A tryptophan near the end of the target chain offers this binder a backbone hydrogen bond, at the edge of a largely hydrophobic surface of helices and strands. The target is a phosphotransferase from Lysinibacillus telephonicus, possibly just one domain of it, and the design is an 86-residue helical minibinder. All structures and binding changes here are computed predictions, not observations.

Target sequence: MTFERGIYIITGIMASGKSTIAQMLAEQFEKGVHVRGDIFRKMIVKGNIDMTPDYSQSAVEQLKLRYKMAAKVAEMYYNAGFSVVIQDTYLGKEVISFLNEFESKPVYFITLNPSVESIINREQKRNKTGYTTWQVEPLYEVLINENPKIGLWIDS

Starting binder: MEEELERYAEEAYEKLKKSSKKRKDGDDDDEDEILALVIAIMLFANLFKGYLLGGAPDFNPELYEKRTKLAKRVAERVIRRRRRRR

The two are predicted to dock like this:
């Protein structure tokens, strides 16, 4: 069985299964790469600015930088003969500018959209401290209302 | 065409199942859902064979939706069949 060689982009909010799916998909290629979304964020030792609901300009600029790095890394591996699976949280209108960073073809864009209930259940199993304060519902609304309806949408 | 797609999906299931035995086991229902999603992605790529989302010409929306539904249906059928035999 052969997989279509390409660059695969898997997005979804937290606990959508995107990391597990991306890893499993990358493993199906003879030469596969999984570009995990948090790698580039974690490379910033000082001066990291995470996205918050208030959309600070500095946070958006860092987000765009991480997107550009992911695209460049994927292009380099693809040009070296690998298939590449990029996994991260790509939300809102920035998705379009991210997709424009790719010169190589083919690019497959996959959006994982499990129910809010499924996401909450998975998040509770993964973290039982009770100090996880991220709100699933606001991010879900951005995904549904602002993400472009392109590529493969998987409602689970 | 659907029978060929089912054979492809069955082969994908076998390879994915072997790989998943090497990973930490999750909930059986969650694992089946994840497997179905991976197979659907593989079928999707096979059906479109390199057509691009970002710069590709606008394909027939009805054909696109039909093929996307087919990929999901075949993946779910394969998982359901295998689940019954466990």
């Amino acid at each position: 069985m052969t997989f279509e060689r390409g660059i695969y982009i898997i997005t979804g909010i937290m606990a959508s299964g995107k990391s597990t799916i991306a890893q499993m998909l990358a493993e199906q290629f003879e030469k596969g790469v999984h570009v995990r979304g948090d790698i580039f964020r974690k490379m910033i030792v000082k001066g990291n600015i995470d996205m918050t609901p208030d959309y600070s300009q500095s946070a958006v600029e860092q987000l765009k930088l991480r997107y550009k790095m992911a695209a460049k890394v994927a292009e380099m591996y693809y040009n070296a003969g690998f298939s590449v699976v990029i996994q991260d949280t790509y939300l809102g209108k920035e998705v379009i500018s991210f997709l424009n960073e790719f010169e190589s073809k083919p690019v497959y864009f996959i959006t994982l959209n499990p129910s809010v209930e499924s996401i909450i259940n998975r998040e509770q199993k993964r973290n039982k401290t009770g100090y996880t304060t991220w709100q699933v519902e606001p991010l879900y609304e951005v995904l549904i209302n602002e993400n472009p309806k392109i590529g493969l949408w998987i409602d689970s | 065409m659907e029978e060929e797609l089912e054979r492809y999906a069955e082969e994908a299931y076998e390879k994915l199942k072997k790989s998943s035995k090497k990973r930490k086991d999750g909930d059986d229902d969650d694992e089946d859902e994840i497997l179905a999603l991976v197979i659907a992605i593989m079928l999707f790529a096979n059906l479109f064979k390199g057509y691009l989302l970002g710069g590709a010409p606008d394909f027939n929306p009805e054909l696109y939706e039909k093929r996307t539904k087919l990929a999901k249906r075949v993946a779910e059928r394969v998982i359901r069949r295998r689940r019954r035999r466990r």

Each variant is made from, and compared with, the best design so far: the baseline.

## Variant 1: M42I/N46Y/L53F

Problem: In the binder's second helix, M42 contacts target F3 and Q28, and N46 grazes target E4. Loop residue L53 rests on target F109. What does M42I/N46Y/L53F do?

Solution: It scores above the start and becomes the baseline. I42 meets target F3 and L25, F53 reaches target L99, F109 and I150, and Y46 still only grazes E4. Binder Y8, A12 and K15 also gather around target F3, while I41 loses target L25. Broader hydrophobic packing probably helps, though no single mutation can be credited.

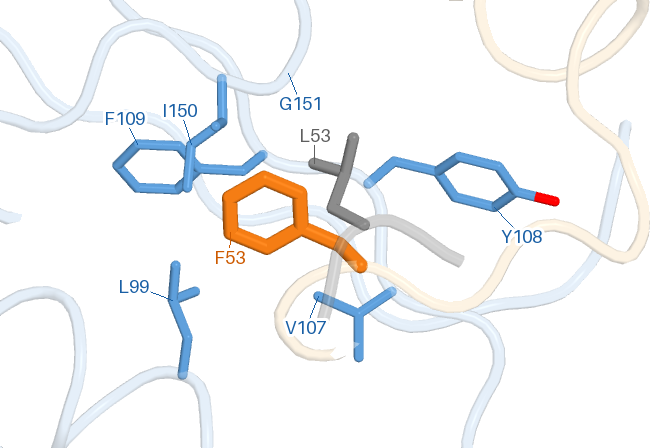
L53F, with the old side chain gray, the new one orange, and target residues including L99, F109 and I150 blue. The close-ups each come from a single predicted structure, whose polar contacts are dashed; some don't hold up in repeat predictions, and the text doesn't count them.

## Variant 2: E11Q

Problem: Binder E11, in the first helix, lies against target M1. Does removing its charge with E11Q matter?

Solution: The mutation is predicted to be neutral and is not kept. Q11 makes the same contact, which apparently needs no charge.

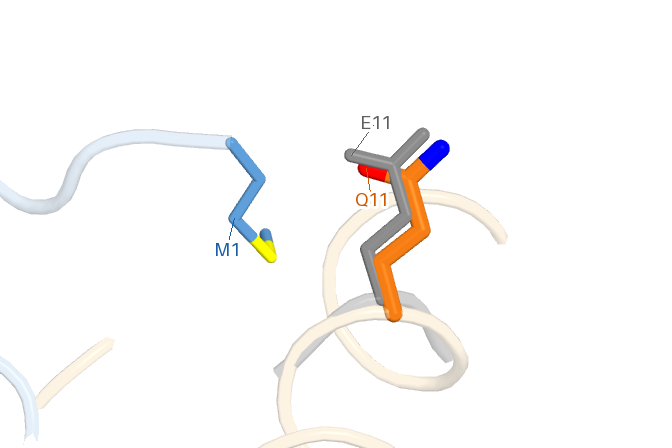
E11Q beside target M1.

## Variant 3: K15R

Problem: Binder K15 touches target F3 and hydrogen-bonds to the backbone of target Q28. How does K15R fare?

Solution: It scores level with the baseline, which stays. R15 keeps both contacts and adds a hydrogen bond to the target's M1 backbone, with no evident benefit.

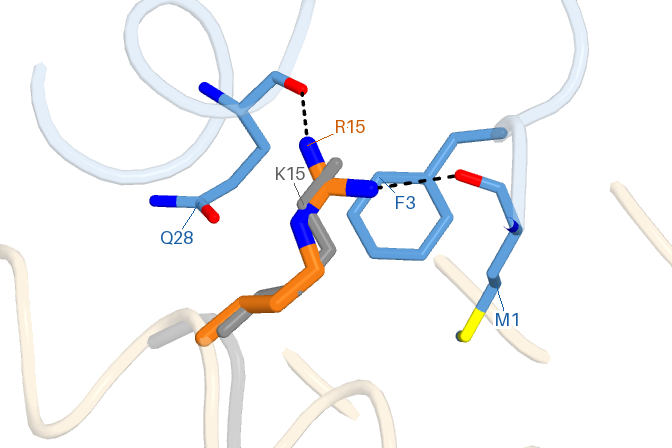
K15R with target M1, F3 and Q28.

## Variant 4: R23L/A45Y/Y51W

Problem: Binder R23 forms a salt bridge with target E27, while Y51, also in a loop, has no steady contact. A45, in the second helix, faces target E4, Y8 and Y108. What follows from R23L/A45Y/Y51W?

Solution: The variant is predicted to impair binding severely and is dropped. L23 trades the salt bridge for target M24, W51 brushes target Y108, and Y45 meets target F3, Y8, Y108 and I110. Despite gains elsewhere, binder Y8 and A12 lose target F3, and E11 loses target M1. The bulky tyrosine may crowd out the first helix, but its effect is not isolated.

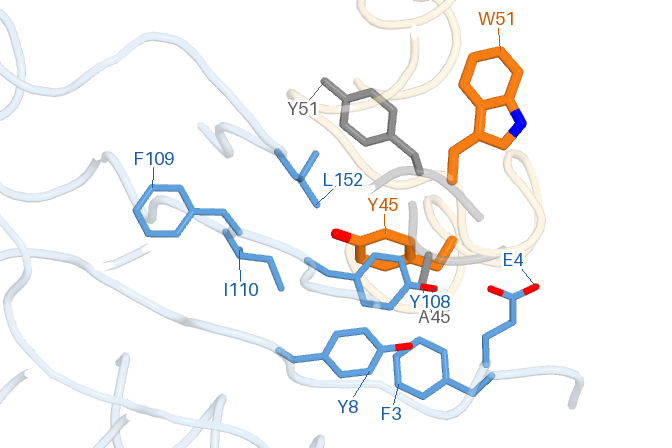
A45Y/Y51W among target F3, Y8, Y108 and I110.

## Variant 5: I34V/F53W/Y64A

Problem: Binder I34 contacts target T20 and M24, and F53 contacts target L99, F109 and I150. Y64, in the third helix, hydrogen-bonds to the target backbone at G151 and L152. Where does I34V/F53W/Y64A land?

Solution: It scores about the same, so the baseline stands. V34 keeps its partners, W53 retains L99 and I150, and A64 makes no steady contact. Y64's hydrogen bonds look dispensable, unless the other mutations compensate.

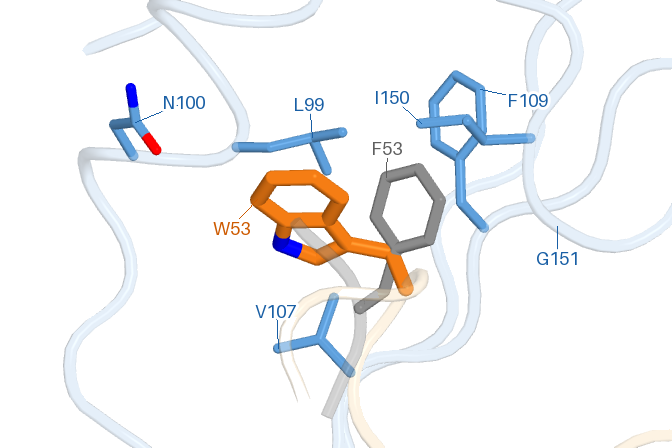
F53W near target L99, F109 and I150.

## Variant 6: S19T

Problem: Binder S19, in the first helix, hydrogen-bonds to target Q28. What does the extra methyl of S19T do?

Solution: Predicted binding is essentially unchanged, and serine stays. Threonine also has a hydroxyl and preserves the bond, which likely explains the tie.

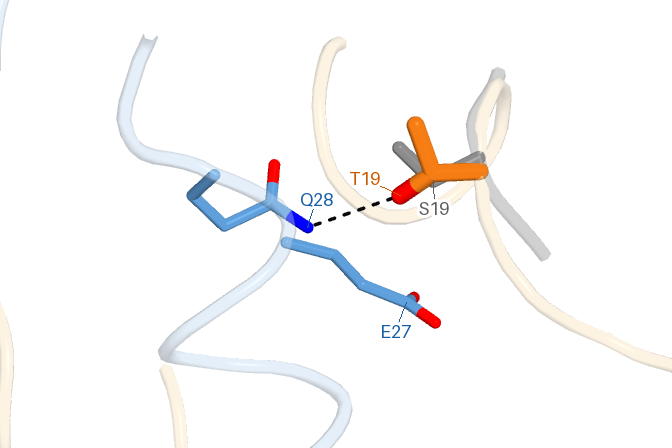
S19T beside target E27 and Q28.

## Variant 7: K72Q

Problem: From the third helix, binder K72 hydrogen-bonds to the backbone of target W153. What happens with K72Q?

Solution: It is predicted to be neutral and is set aside. Q72 keeps the bond and adds contact with target I154, suggesting that an uncharged donor suffices.

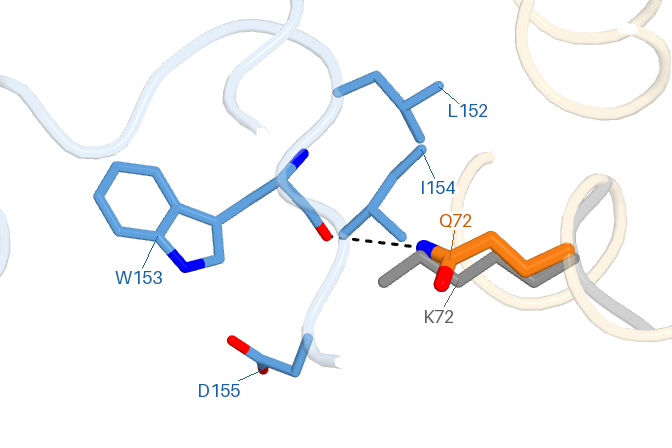
K72Q alongside target W153 and I154.

## Variant 8: L52F

Problem: Binder loop residue L52 only skims target V107. How does the larger ring of L52F score?

Solution: It ties with the baseline and is not adopted. F52 reaches target S104 and K105, polar residues that may offer a phenyl ring little.

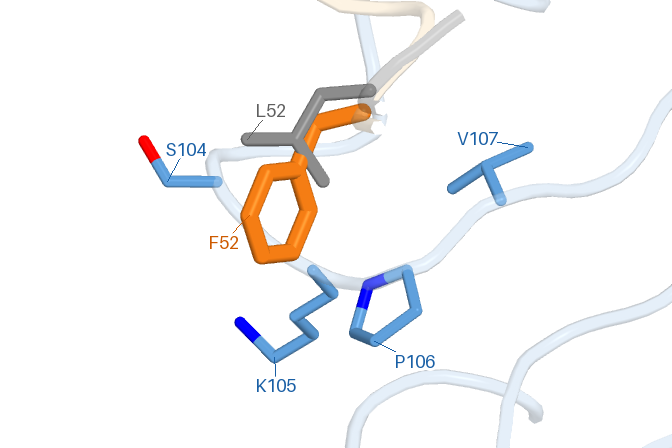
L52F near target S104, K105 and V107.

## Variant 9: F44H/A45G/F53H

Problem: Binder F44 covers target Y108, G151 and L152; A45 meets target E4, Y8 and Y108; and F53 touches target L99, F109 and I150. What is the effect of F44H/A45G/F53H?

Solution: This variant scores far below the baseline and is discarded. H44 retains only L152, G45 has faint contact with E4 and Y108, and H53 just grazes G151. The binder's salt bridge to target E27 and hydrogen bond to W153 also vanish. Polar histidines probably suit these hydrophobic patches poorly, and glycine may loosen the helix, but the effects cannot be separated.

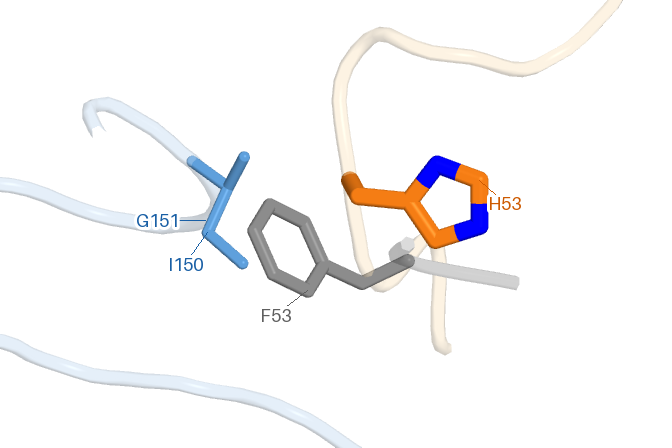
F53H near target I150 and G151, with the old binder laid onto the new pose.

## Variant 10: L37A

Problem: Binder L37, in the second helix, sits against target I21 and I154. What comes of trimming it with L37A?

Solution: The mutation is predicted to improve binding and joins the baseline. A37 keeps both partners, and binder I41 gains contact with target I154. The smaller side chain may let the helix settle closer.

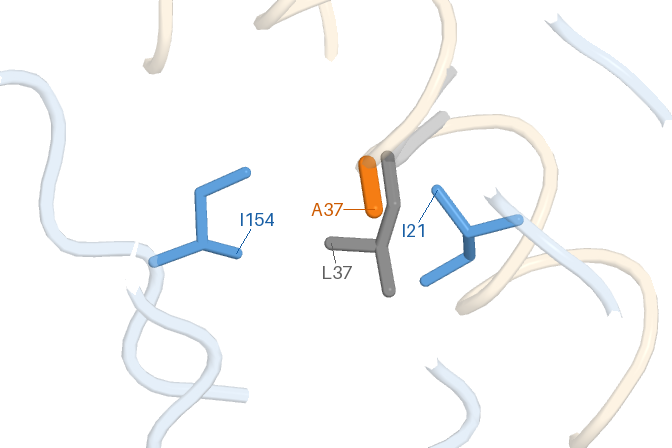
L37A with target I21 and I154.

## Variant 11: K49P

Problem: Binder loop residue K49 forms a salt bridge with target E4. How does K49P compare?

Solution: It scores on a par with the baseline, so lysine stays. P49 lightly touches target E4 and Y108, and binder Y51 picks up target K105. Either the salt bridge is worth little or the altered loop makes up for it.

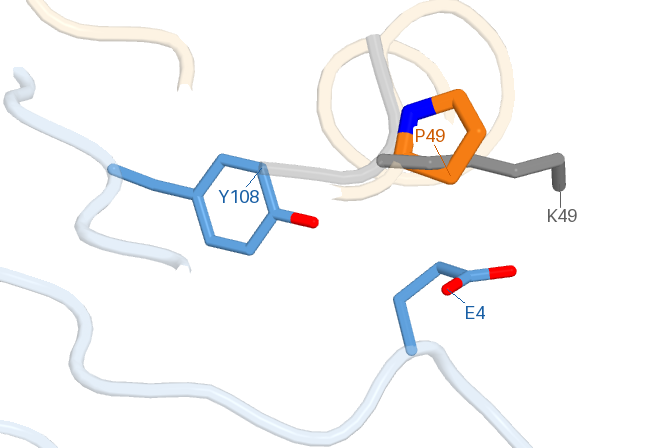
K49P near target E4 and Y108.

## Variant 12: E11R/L16Y

Problem: In the binder's first helix, E11 contacts target M1 and L16 contacts target Q28. Does E11R/L16Y shift the balance?

Solution: The pair is predicted to be neutral and is not carried forward. R11 adds target F3 and Y16 moves to target M24. Binder A12 gains a backbone hydrogen bond to target Q28 as S19 loses its own bond there, so gains and losses may cancel.

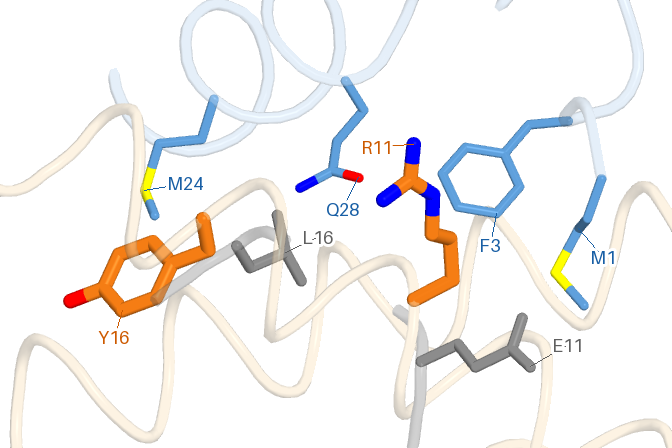
E11R/L16Y with target M1, F3, M24 and Q28.

## Variant 13: A36Y/L52R

Problem: Binder A36, in the second helix, has no steady target contact, and L52 now leans on target Y108. What does A36Y/L52R bring?

Solution: It is predicted to be beneficial and becomes the baseline. Y36 reaches target I154, while R52 contacts target E103 and pairs backbone to backbone with target V107. Binder L16 and V38 both gain target M24. Added packing, backbone pairing or both could be responsible.

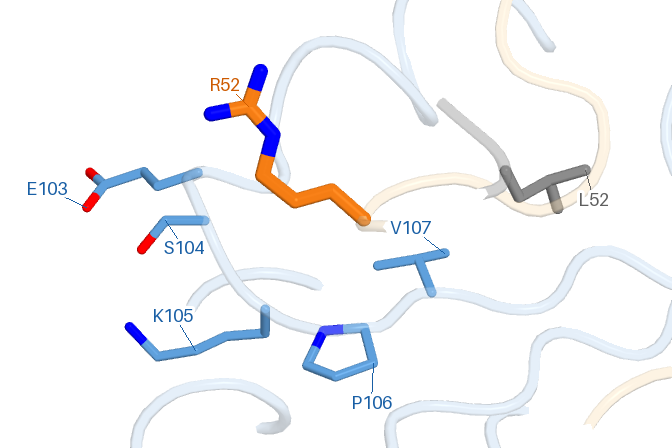
L52R near target E103 and V107, with the old binder laid onto the new pose.

## Variant 14: I41F/A45F

Problem: Binder I41 contacts target Y8, I110 and I154. One helical turn along, A45 faces target E4, Y8 and Y108. How does I41F/A45F perform?

Solution: It is predicted to be strongly deleterious and is rejected. The binder cannot be placed reliably, so there are no contacts to interpret. Two rings may simply be too large for this closely fitted face.

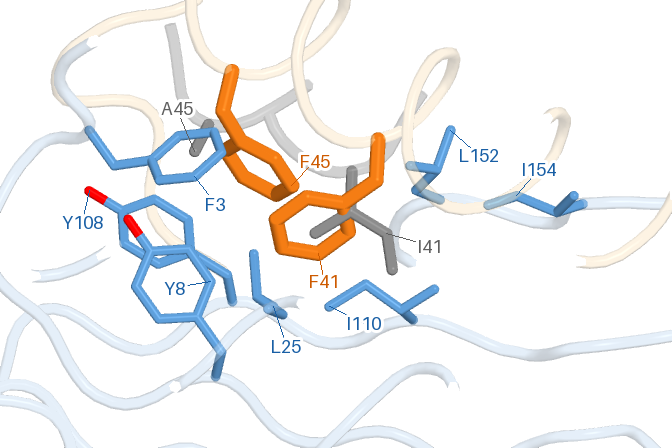
I41F/A45F with target Y8, Y108, I110 and I154.

## Variant 15: K49P/R52E/D58G

Problem: In the binder's loop, K49 touches target E4, R52 engages target E103 and V107, and D58 has no steady partner. What does K49P/R52E/D58G change?

Solution: It scores about level, leaving the baseline in place. P49 skims target E4 and Y108, E52 shifts to target K105, and G58 stays out of contact. Binder F48 and Y51 gain target Y108, perhaps offsetting the lost backbone pairing. A positive charge at position 52 seems unnecessary.

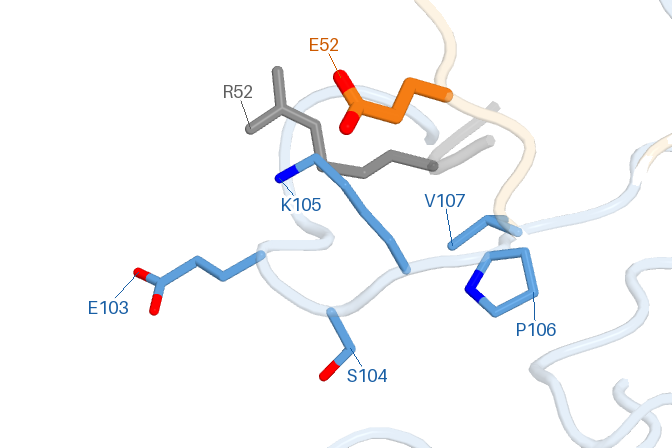
R52E near target E103, K105 and V107.

## What this target wants

The best design is variant 13, which carries A36Y/L37A/M42I/N46Y/L52R/L53F. It scores far above the start, with a confidently predicted interface.

Final binder: MEEELERYAEEAYEKLKKSSKKRKDGDDDDEDEILYAVIAIILFAYLFKGYRFGGAPDFNPELYEKRTKLAKRVAERVIRRRRRRR

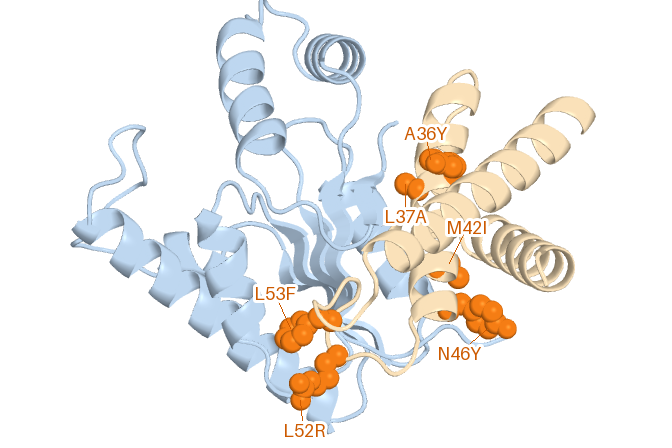
The final complex, with the target pale blue, the binder pale orange, and side chains that differ from the start as orange spheres.

The predictions favor a closely fitting, hydrophobic second helix. Binder I34, V38, I41 and I42 supply aliphatic packing, F44 covers target Y108 and L152, and Y36 reaches target I154. Alanine is preferred to leucine at binder position 37, the only gain traced to a single mutation. Alanine is also safest at 45: every variant replacing it scores far lower, though each carries other mutations.

Around this helix, the predictions favor a large hydrophobic ring at binder position 53, facing target L99, and a first helix that stays against target F3. Positions 11, 15, 19, 49, 52 and 72 tolerate substitution, and an extra contact there need not improve predicted binding. The combinations to avoid are those that put bulky rings at 41 or 45, or that pair glycine at 45 with polar rings at 44 and 53.